# A helical minibinder against two loops of a Tulasnella serine protease inhibitor

An aspartate stood out at this site, a negative charge in a stretch of loop otherwise made of isoleucine, glycine and proline. With a neighboring leucine-rich loop, it formed the surface that a 64-residue minibinder covered on its target, a serine protease inhibitor from Tulasnella sp. JGI-2019a. All structures and binding effects described here were computed rather than measured.

Target sequence: MSIESGLYIVVNKANGHNIGRYPVEDRSLLPKRVMVLPQGVQAPMWIIEKKPDSNYTMKAGGAPASTQNSLLFVSLIDGIPPPAASWCITATPQHGENTYIIELDDKSAGWVVPDTNPDGGDLVQVQVKPLISTKSMPPQYPATELFTLIRIDRE

Starting binder: GSYKNYTEDQVDELYQYLAAMYPERELRKIDRRILRRNKNRRLRFLLKKVARRNGIYVTDDDDQ

Folding the sequences together gives this model.
């Protein structure tokens, strides 16, 4: 179940929080962090575009998602490392409709929400780390590695 | 693709970040790549200005 190119909201299945750039950022041109957003923050839109090789680009505020030091960023200036990443988005229907894992195109790592907020209210950056799953068929993933992609440019 | 109104301070900060991470040879490659991939006149002007300030001269083919 390959997703179509379009506008999406990305939600982590473990906590139900929207994923994206924080609405208040410094004005630097450095890469911007991709965060687990607190409750009540308006969901940012992601532009997801399918490439000819069936991998995807993902952009927030016009800036493509990239990774550095096992953390998820968006890159503001084309040509500056880290380069835009190519993403393999794989449906996990065993975990529900519109539920996916998001991995680098070589599948070496994927989007992971840290499970480290015992006191609440913390703003945490999404990680890009090797995914954990069971060896079963189909594999079972922890909810911290699962994302619901909700299309918003179609009825 | 929106228009951006870049400031000299933003471009200088970016340049210092890149200069801290890359040796001059790689920085020249990055500068050329940015100029090739970005058409915003303000960004291109400021990048050339800041690079020159740091002893790096990047010519624009359009100025031939």
């Amino acid at each position: 179940m390959s997703i179509e190119s379009g506008l999406y909201i990305v939600v982590n299945k473990a906590n139900g929080h929207n994923i994206g750039r924080y609405p208040v950022e410094d004005r630097s041109l450095l890469p911007k962090r991709v965060m687990v957003l607190p409750q009540g923050v308006q969901a940012p839109m992601w532009i997801i575009e399918k490439k000819p090789d069936s991998n995807y680009t993902m952009k927030a505020g016009g800036a493509p998602a990239s990774t550095q030091n096992s953390l998820l960023f968006v890159s503001l200036i084309d040509g500056i490392p880290p380069p835009a990443a190519s993403w393999c988005i794989t449906a996990t229907p065993q975990h529900g409709e519109n539920t996916y894992i998001i991995e680098l195109d070589d599948k070496s790592a994927g989007w992971v929400v840290p499970d480290t907020n015992p006191d609440g209210g913390d703003l945490v950056q999404v990680q890009v780390k090797p995914l954990i799953s069971t060896k079963s068929m189909p594999p079972q993933y922890p909810a911290t590695e699962l994302f619901t992609l909700i299309r918003i440019d179609r009825e | 693709g929106s228009y951006k109104n870049y400031t000299e301070d933003q471009v200088d900060e970016l340049y210092q970040y890149l200069a801290a991470m890359y040796p001059e040879r790689e920085l020249r490659k990055i500068d050329r790549r940015i100029l090739r991939r970005n058409k915003n006149r303000r960004l291109r002007f400021l990048l050339k200005k800041v690079a020159r300030r740091n002893g790096i001269y990047v010519t624009d083919d359009d100025d031939q």

From binder helix 1, Gln10 hydrogen-bonded to the backbone of target Arg27, Leu14 bridged target Leu29 and Ile80, and Tyr17 lay against target Leu30. Helix 2 and the loop after it followed the target from Ile77 to Pro81, with binder Arg37 and Asn38 holding the aspartate, Asp78. Each binder mutant was compared with the reference, the best design up to that point.

## Helix 1 and its neighbors

M21L left predicted binding essentially unchanged. Methionine and leucine alike only grazed target Gln68, so there was probably little to gain or lose, and the starting design remained the reference.

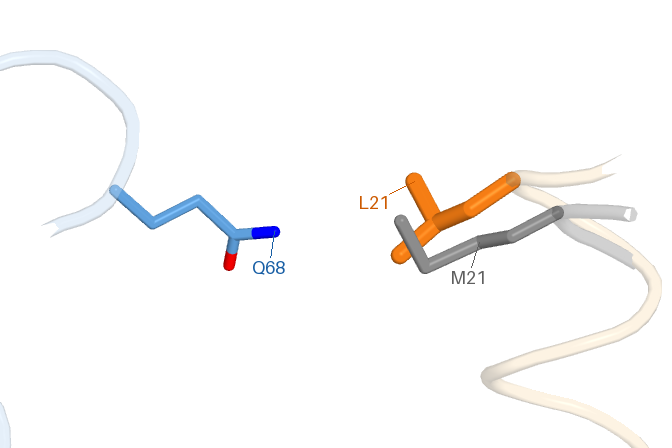
M21L beside target Gln68, with the old side chain gray, the new one orange and the target blue. These views use one predicted model apiece and draw its polar contacts as dashes; only those that persist from model to model count as bonds in the text.

Q10Y+I30A was strongly disfavored by the calculation. Binder Gln10 had bonded to the target backbone and leaned on target Leu29, while binder Ile30 had covered target Pro81. The mutant could not be placed reliably. A ring too bulky for the glutamine's place or an alanine too short to reach the proline could be responsible.

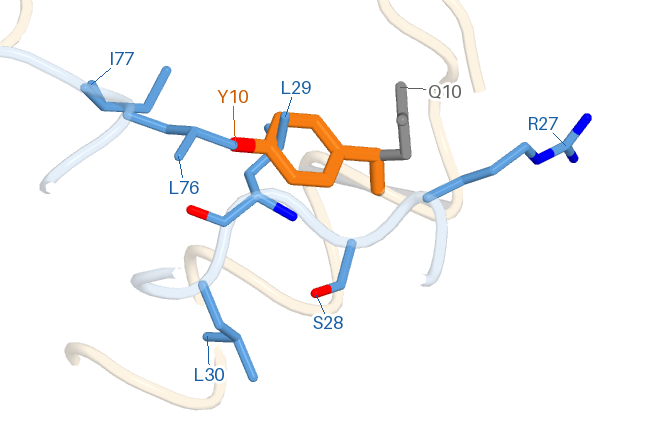
Q10Y laid onto the earlier pose, with target Arg27, Ser28, Leu29, Leu30, Leu76 and Ile77.

T7S+Y17W gave a predicted gain and became the reference. Binder position 7 had no lasting contact before or after. Trp17 kept the tyrosine's contact with target Leu30 and extended to target Pro31, and binder Glu13 also settled against that leucine. The broader indole ring is the likelier cause, although the swaps were not separated.

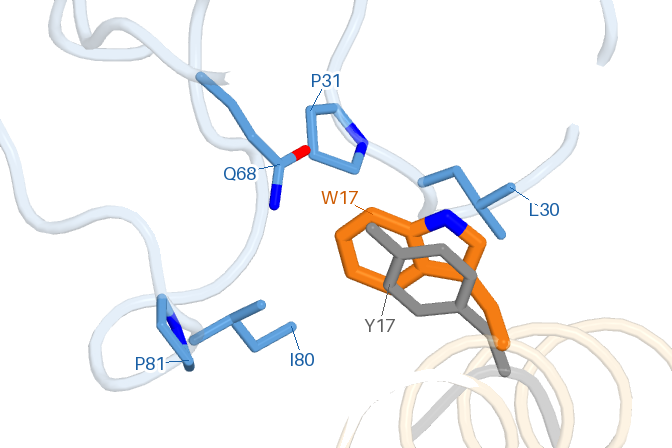
Y17W with target Leu30, Pro31, Gln68, Ile80 and Pro81.

For L18K+I34L, predicted binding was far weaker. Binder Leu18 had brushed target Ile80 and Pro81, and binder Ile34 had rested on target Gly79 and Ile80. No dependable binding mode emerged, perhaps because lysine brought charge to a nonpolar patch or because leucine's branching fitted poorly.

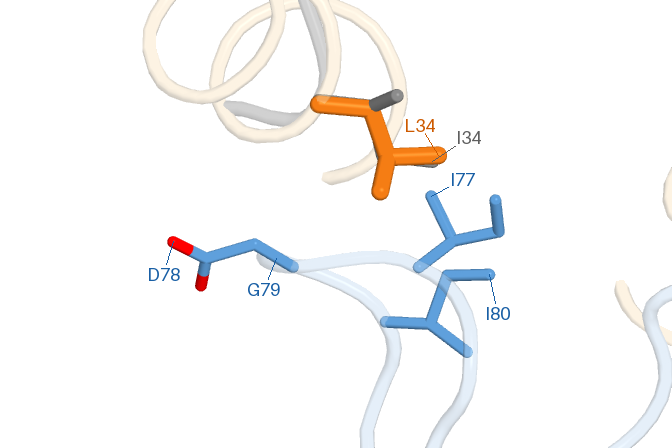
I34L superimposed on the earlier pose, with target Ile77, Asp78, Gly79 and Ile80.

Y3W+W17V was computed to be unfavorable. Binder position 3 made no steady contact either way. Val17 still met target Leu30 but fell short of Pro31, and binder Glu13 lost its packing. A new contact between binder Leu18 and target Ile80 apparently did not compensate.

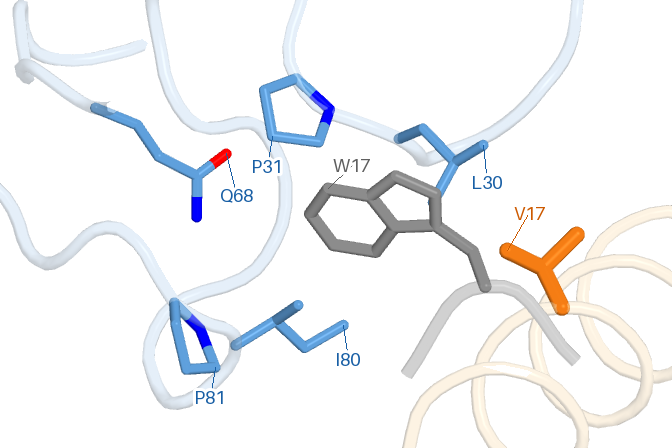
W17V with target Leu30, Pro31, Gln68, Ile80 and Pro81.

The predicted effect of W17F+R33E was negative. Binder Phe17 reached target Leu30 but not Pro31, and binder Glu33 lost the arginine's hydrogen bond to the backbone of target Gly79. Binder Glu13 and Tyr22 also came away from target Leu30 and Pro81, respectively. Both the smaller ring and the loss of a hydrogen-bond donor may have contributed.

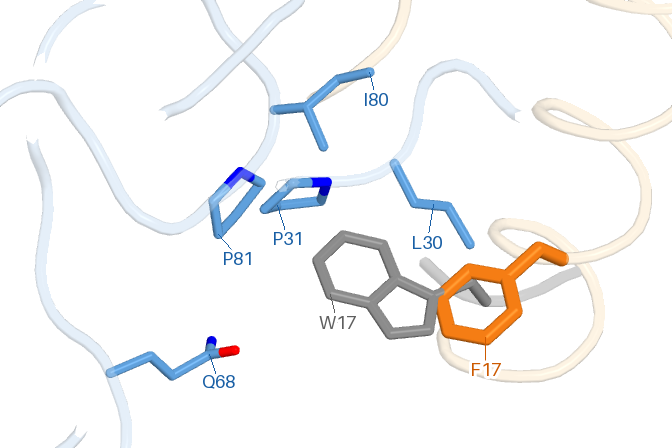
W17F with target Leu30, Pro31, Gln68, Ile80 and Pro81.

E13I+R33Y brought a large predicted loss. It replaced the binder's Glu13, which lay on target Leu30, and Arg33, which bonded to target Gly79. The resulting complex was too uncertain to show which change mattered.

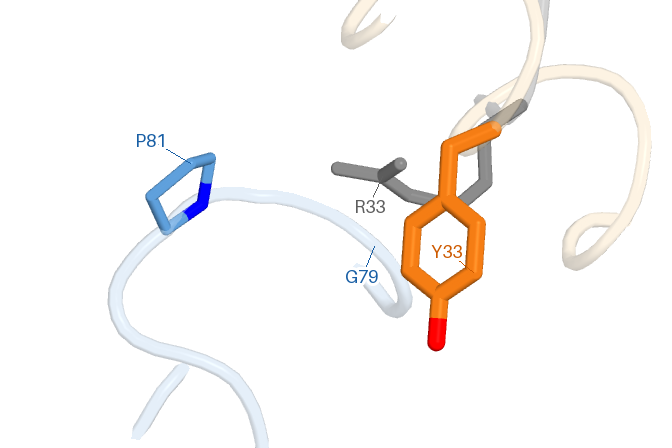
R33Y beside target Gly79 and Pro81.

Y3N+L14V was computed to be highly unfavorable. Binder Tyr3 had no steady partner, whereas Leu14 spanned both target loops through their Leu29 and Ile80. A shorter, β-branched valine might fail to bridge them, though there was no trustworthy pose to confirm this.

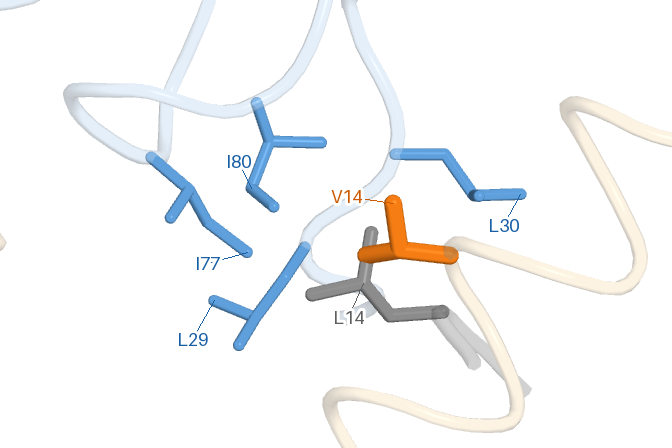
L14V among target Leu29, Leu30, Ile77 and Ile80.

## Helix 2 and the aspartate loop

D31L was favored by the calculation and carried forward. Neither side chain at this helix 2 position held on to the target, but binder Glu13 gained a hydrogen bond to target Ser28. The benefit was presumably indirect, possibly because leucine suits a helix better than aspartate does.

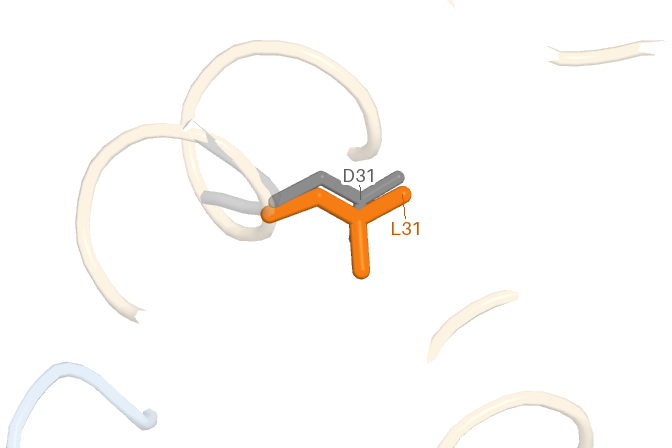
D31L, with no target residue near enough to be drawn.

With L14W+R33Q+N38F, predicted binding became much weaker. No convincing complex was found. Tryptophan may have crowded the place of binder Leu14 between the loops, while the other swaps replaced the side chains bonded to the backbones of target Gly79 and Asp78.

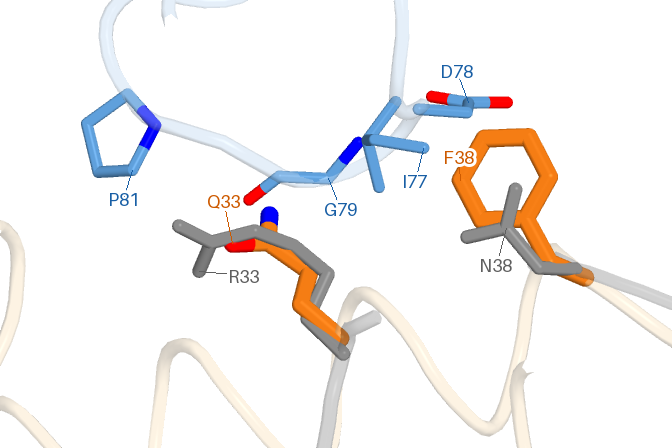
N38F and R33Q laid onto the earlier pose, with target Ile77, Asp78, Gly79 and Pro81.

N38Q produced a predicted loss. Binder Asn38 had hydrogen-bonded to the backbone of target Asp78, but glutamine only skimmed that residue and target Ile77, and binder Tyr6 slipped off the isoleucine. Since the amide was retained, the bond seems to have depended on side-chain length.

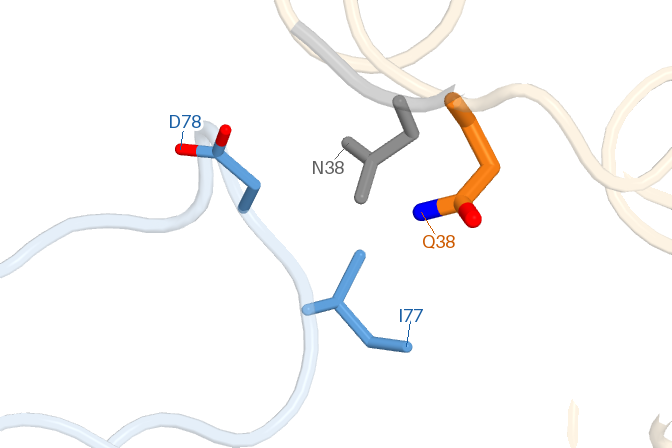
N38Q beside target Ile77 and Asp78.

A20G+I34V had a positive predicted effect and became the reference. Binder position 20 remained without a steady contact. Val34 kept the isoleucine's contacts with target Gly79 and Ile80, and binder Leu18 now pressed against Ile80 too. Removing a methyl group may have allowed a closer fit, but a contribution from the glycine cannot be excluded.

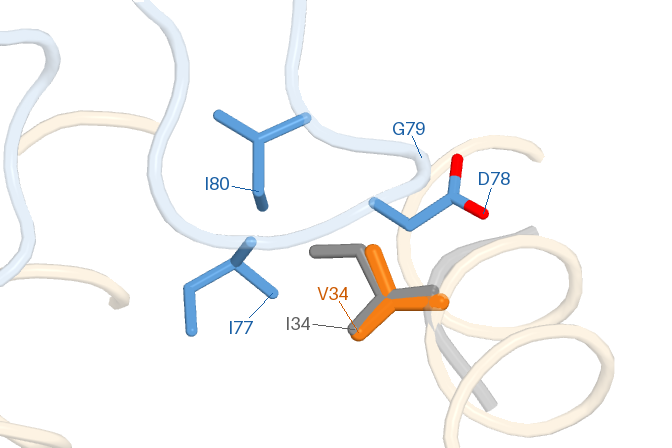
I34V with target Ile77, Asp78, Gly79 and Ile80.

## The rim and the nonpolar center

E13R+A19K+M21K was computed to be favorable, and all three swaps were kept. Binder Arg13 gave up the glutamate's hydrogen bond and packing, merely brushing target Ser28 and Leu30. Binder Lys19 had no steady partner, and Lys21 only grazed target Gln68, as methionine had. The binder became more positively charged, but the contacts do not explain the gain.

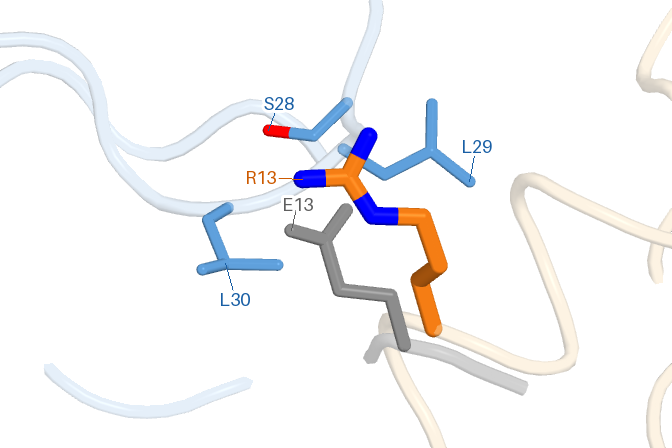
E13R beside target Ser28, Leu29 and Leu30.

L18F+I30T+N38R was heavily disfavored by the calculation. The original side chains had engaged target Ile80, Pro81 and Asp78, and the mutant adopted a different pose. Binder Phe18 met target Leu7 and Asp153, with binder Thr30 also on that aspartate. Binder Arg38 lay against target Gln42, Met45 and Ile152 and bonded to the backbone of target Ala43. These new contacts probably reflected a spoiled fit at the original site.

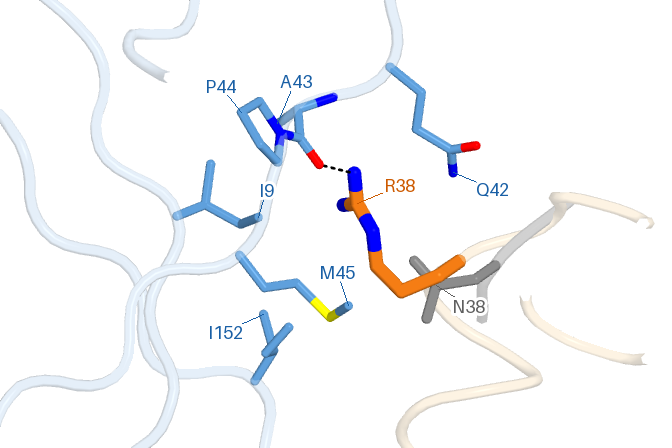
N38R, with the old binder laid onto the new pose, near target Ile9, Gln42, Ala43, Pro44, Met45 and Ile152.

Y6L+R33Y weakened predicted binding. Binder Leu6 retained target Leu29 but missed target Ile77, which the tyrosine had also reached. Binder Tyr33 rested on target Gly79 without the arginine's hydrogen bond. Either loss could account for the result.

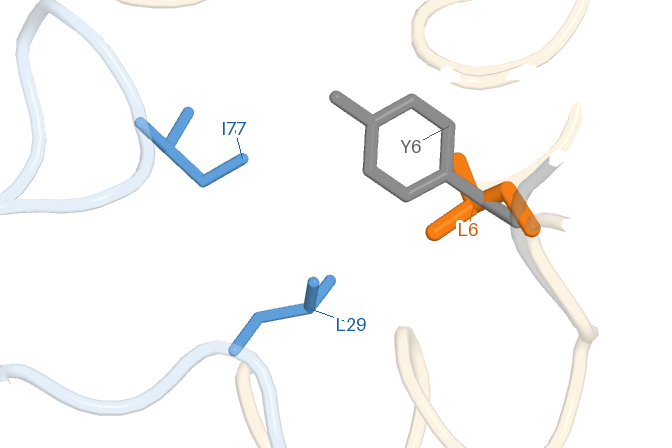
Y6L with target Leu29 and Ile77.

For W17Y+V34I, the predicted effect was negative. Both swaps restored starting residues. Binder Tyr17 kept target Leu30 but lost Pro31, and although binder Ile34 added target Ile77, binder Leu18 no longer packed against target Ile80. This agreed with the earlier gains without separating the two positions.

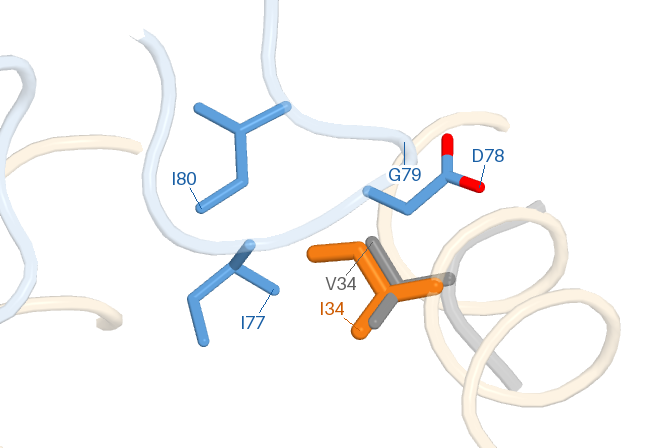
V34I with target Ile77, Asp78, Gly79 and Ile80.

L18F+R37H led to a large predicted loss. Binder Leu18 had sat on target Ile80, and binder Arg37 had formed a salt bridge with target Asp78. The mutant's placement was unresolved. Histidine, shorter and mostly neutral, would be a poor partner for the aspartate, and phenylalanine may have been too bulky.

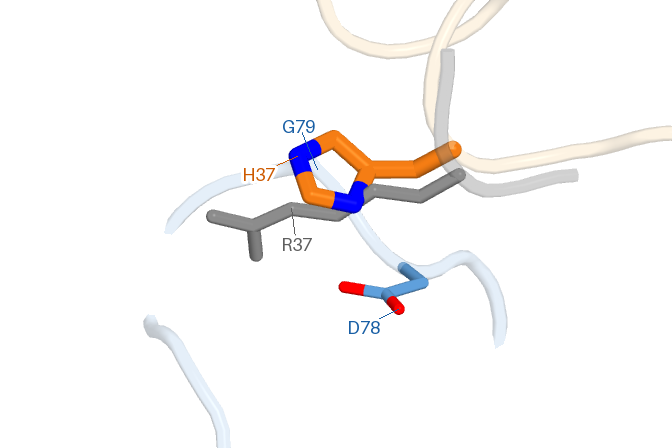
R37H beside target Asp78 and Gly79.

## The interface as a whole

The best design was the reference established by E13R+A19K+M21K, which also carried T7S+Y17W, D31L and A20G+I34V. Its predicted binding was far stronger than that of the starting binder, and its interface was modelled with confidence.

Final binder: GSYKNYSEDQVDRLYQWLKGKYPERELRKILRRVLRRNKNRRLRFLLKKVARRNGIYVTDDDDQ

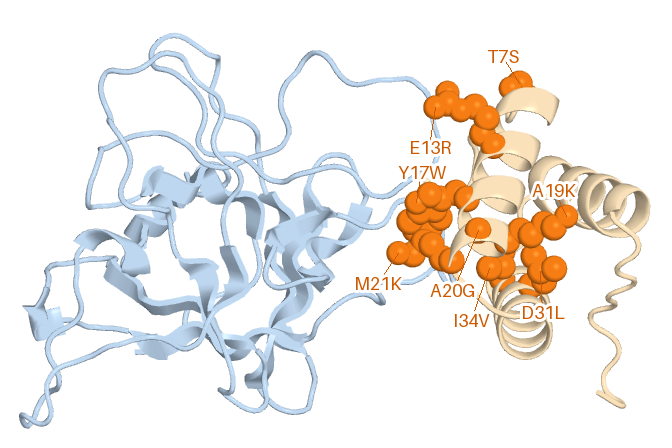
The final complex, with the target pale blue, the binder pale orange and side chains that differ from the start as orange spheres.

The predictions favored a close nonpolar fit across both target loops. Binder Tyr6 and Leu14 linked target Leu29 to Ile77 and Ile80, respectively. At binder position 17, only tryptophan among the residues tried covered both target Leu30 and Pro31. Binder Leu18 and a compact Val34 met target Ile80, binder Tyr22 and Ile30 covered target Pro81, and Leu43 of binder helix 3 rested on target Ile77.

Around that patch, the favored design kept polar side chains of suitable reach: binder Gln10, Arg33 and Asn38 for the backbones of target Arg27, Gly79 and Asp78, and binder Arg37 for the aspartate's charge. The calculations argued against replacing these, shrinking binder positions 6, 17 or 30, resizing Leu14, or putting charge or an aromatic ring at position 18. Most of those warnings came from combined swaps. The most direct concerned Asn38, where a single extra methylene weakened predicted binding.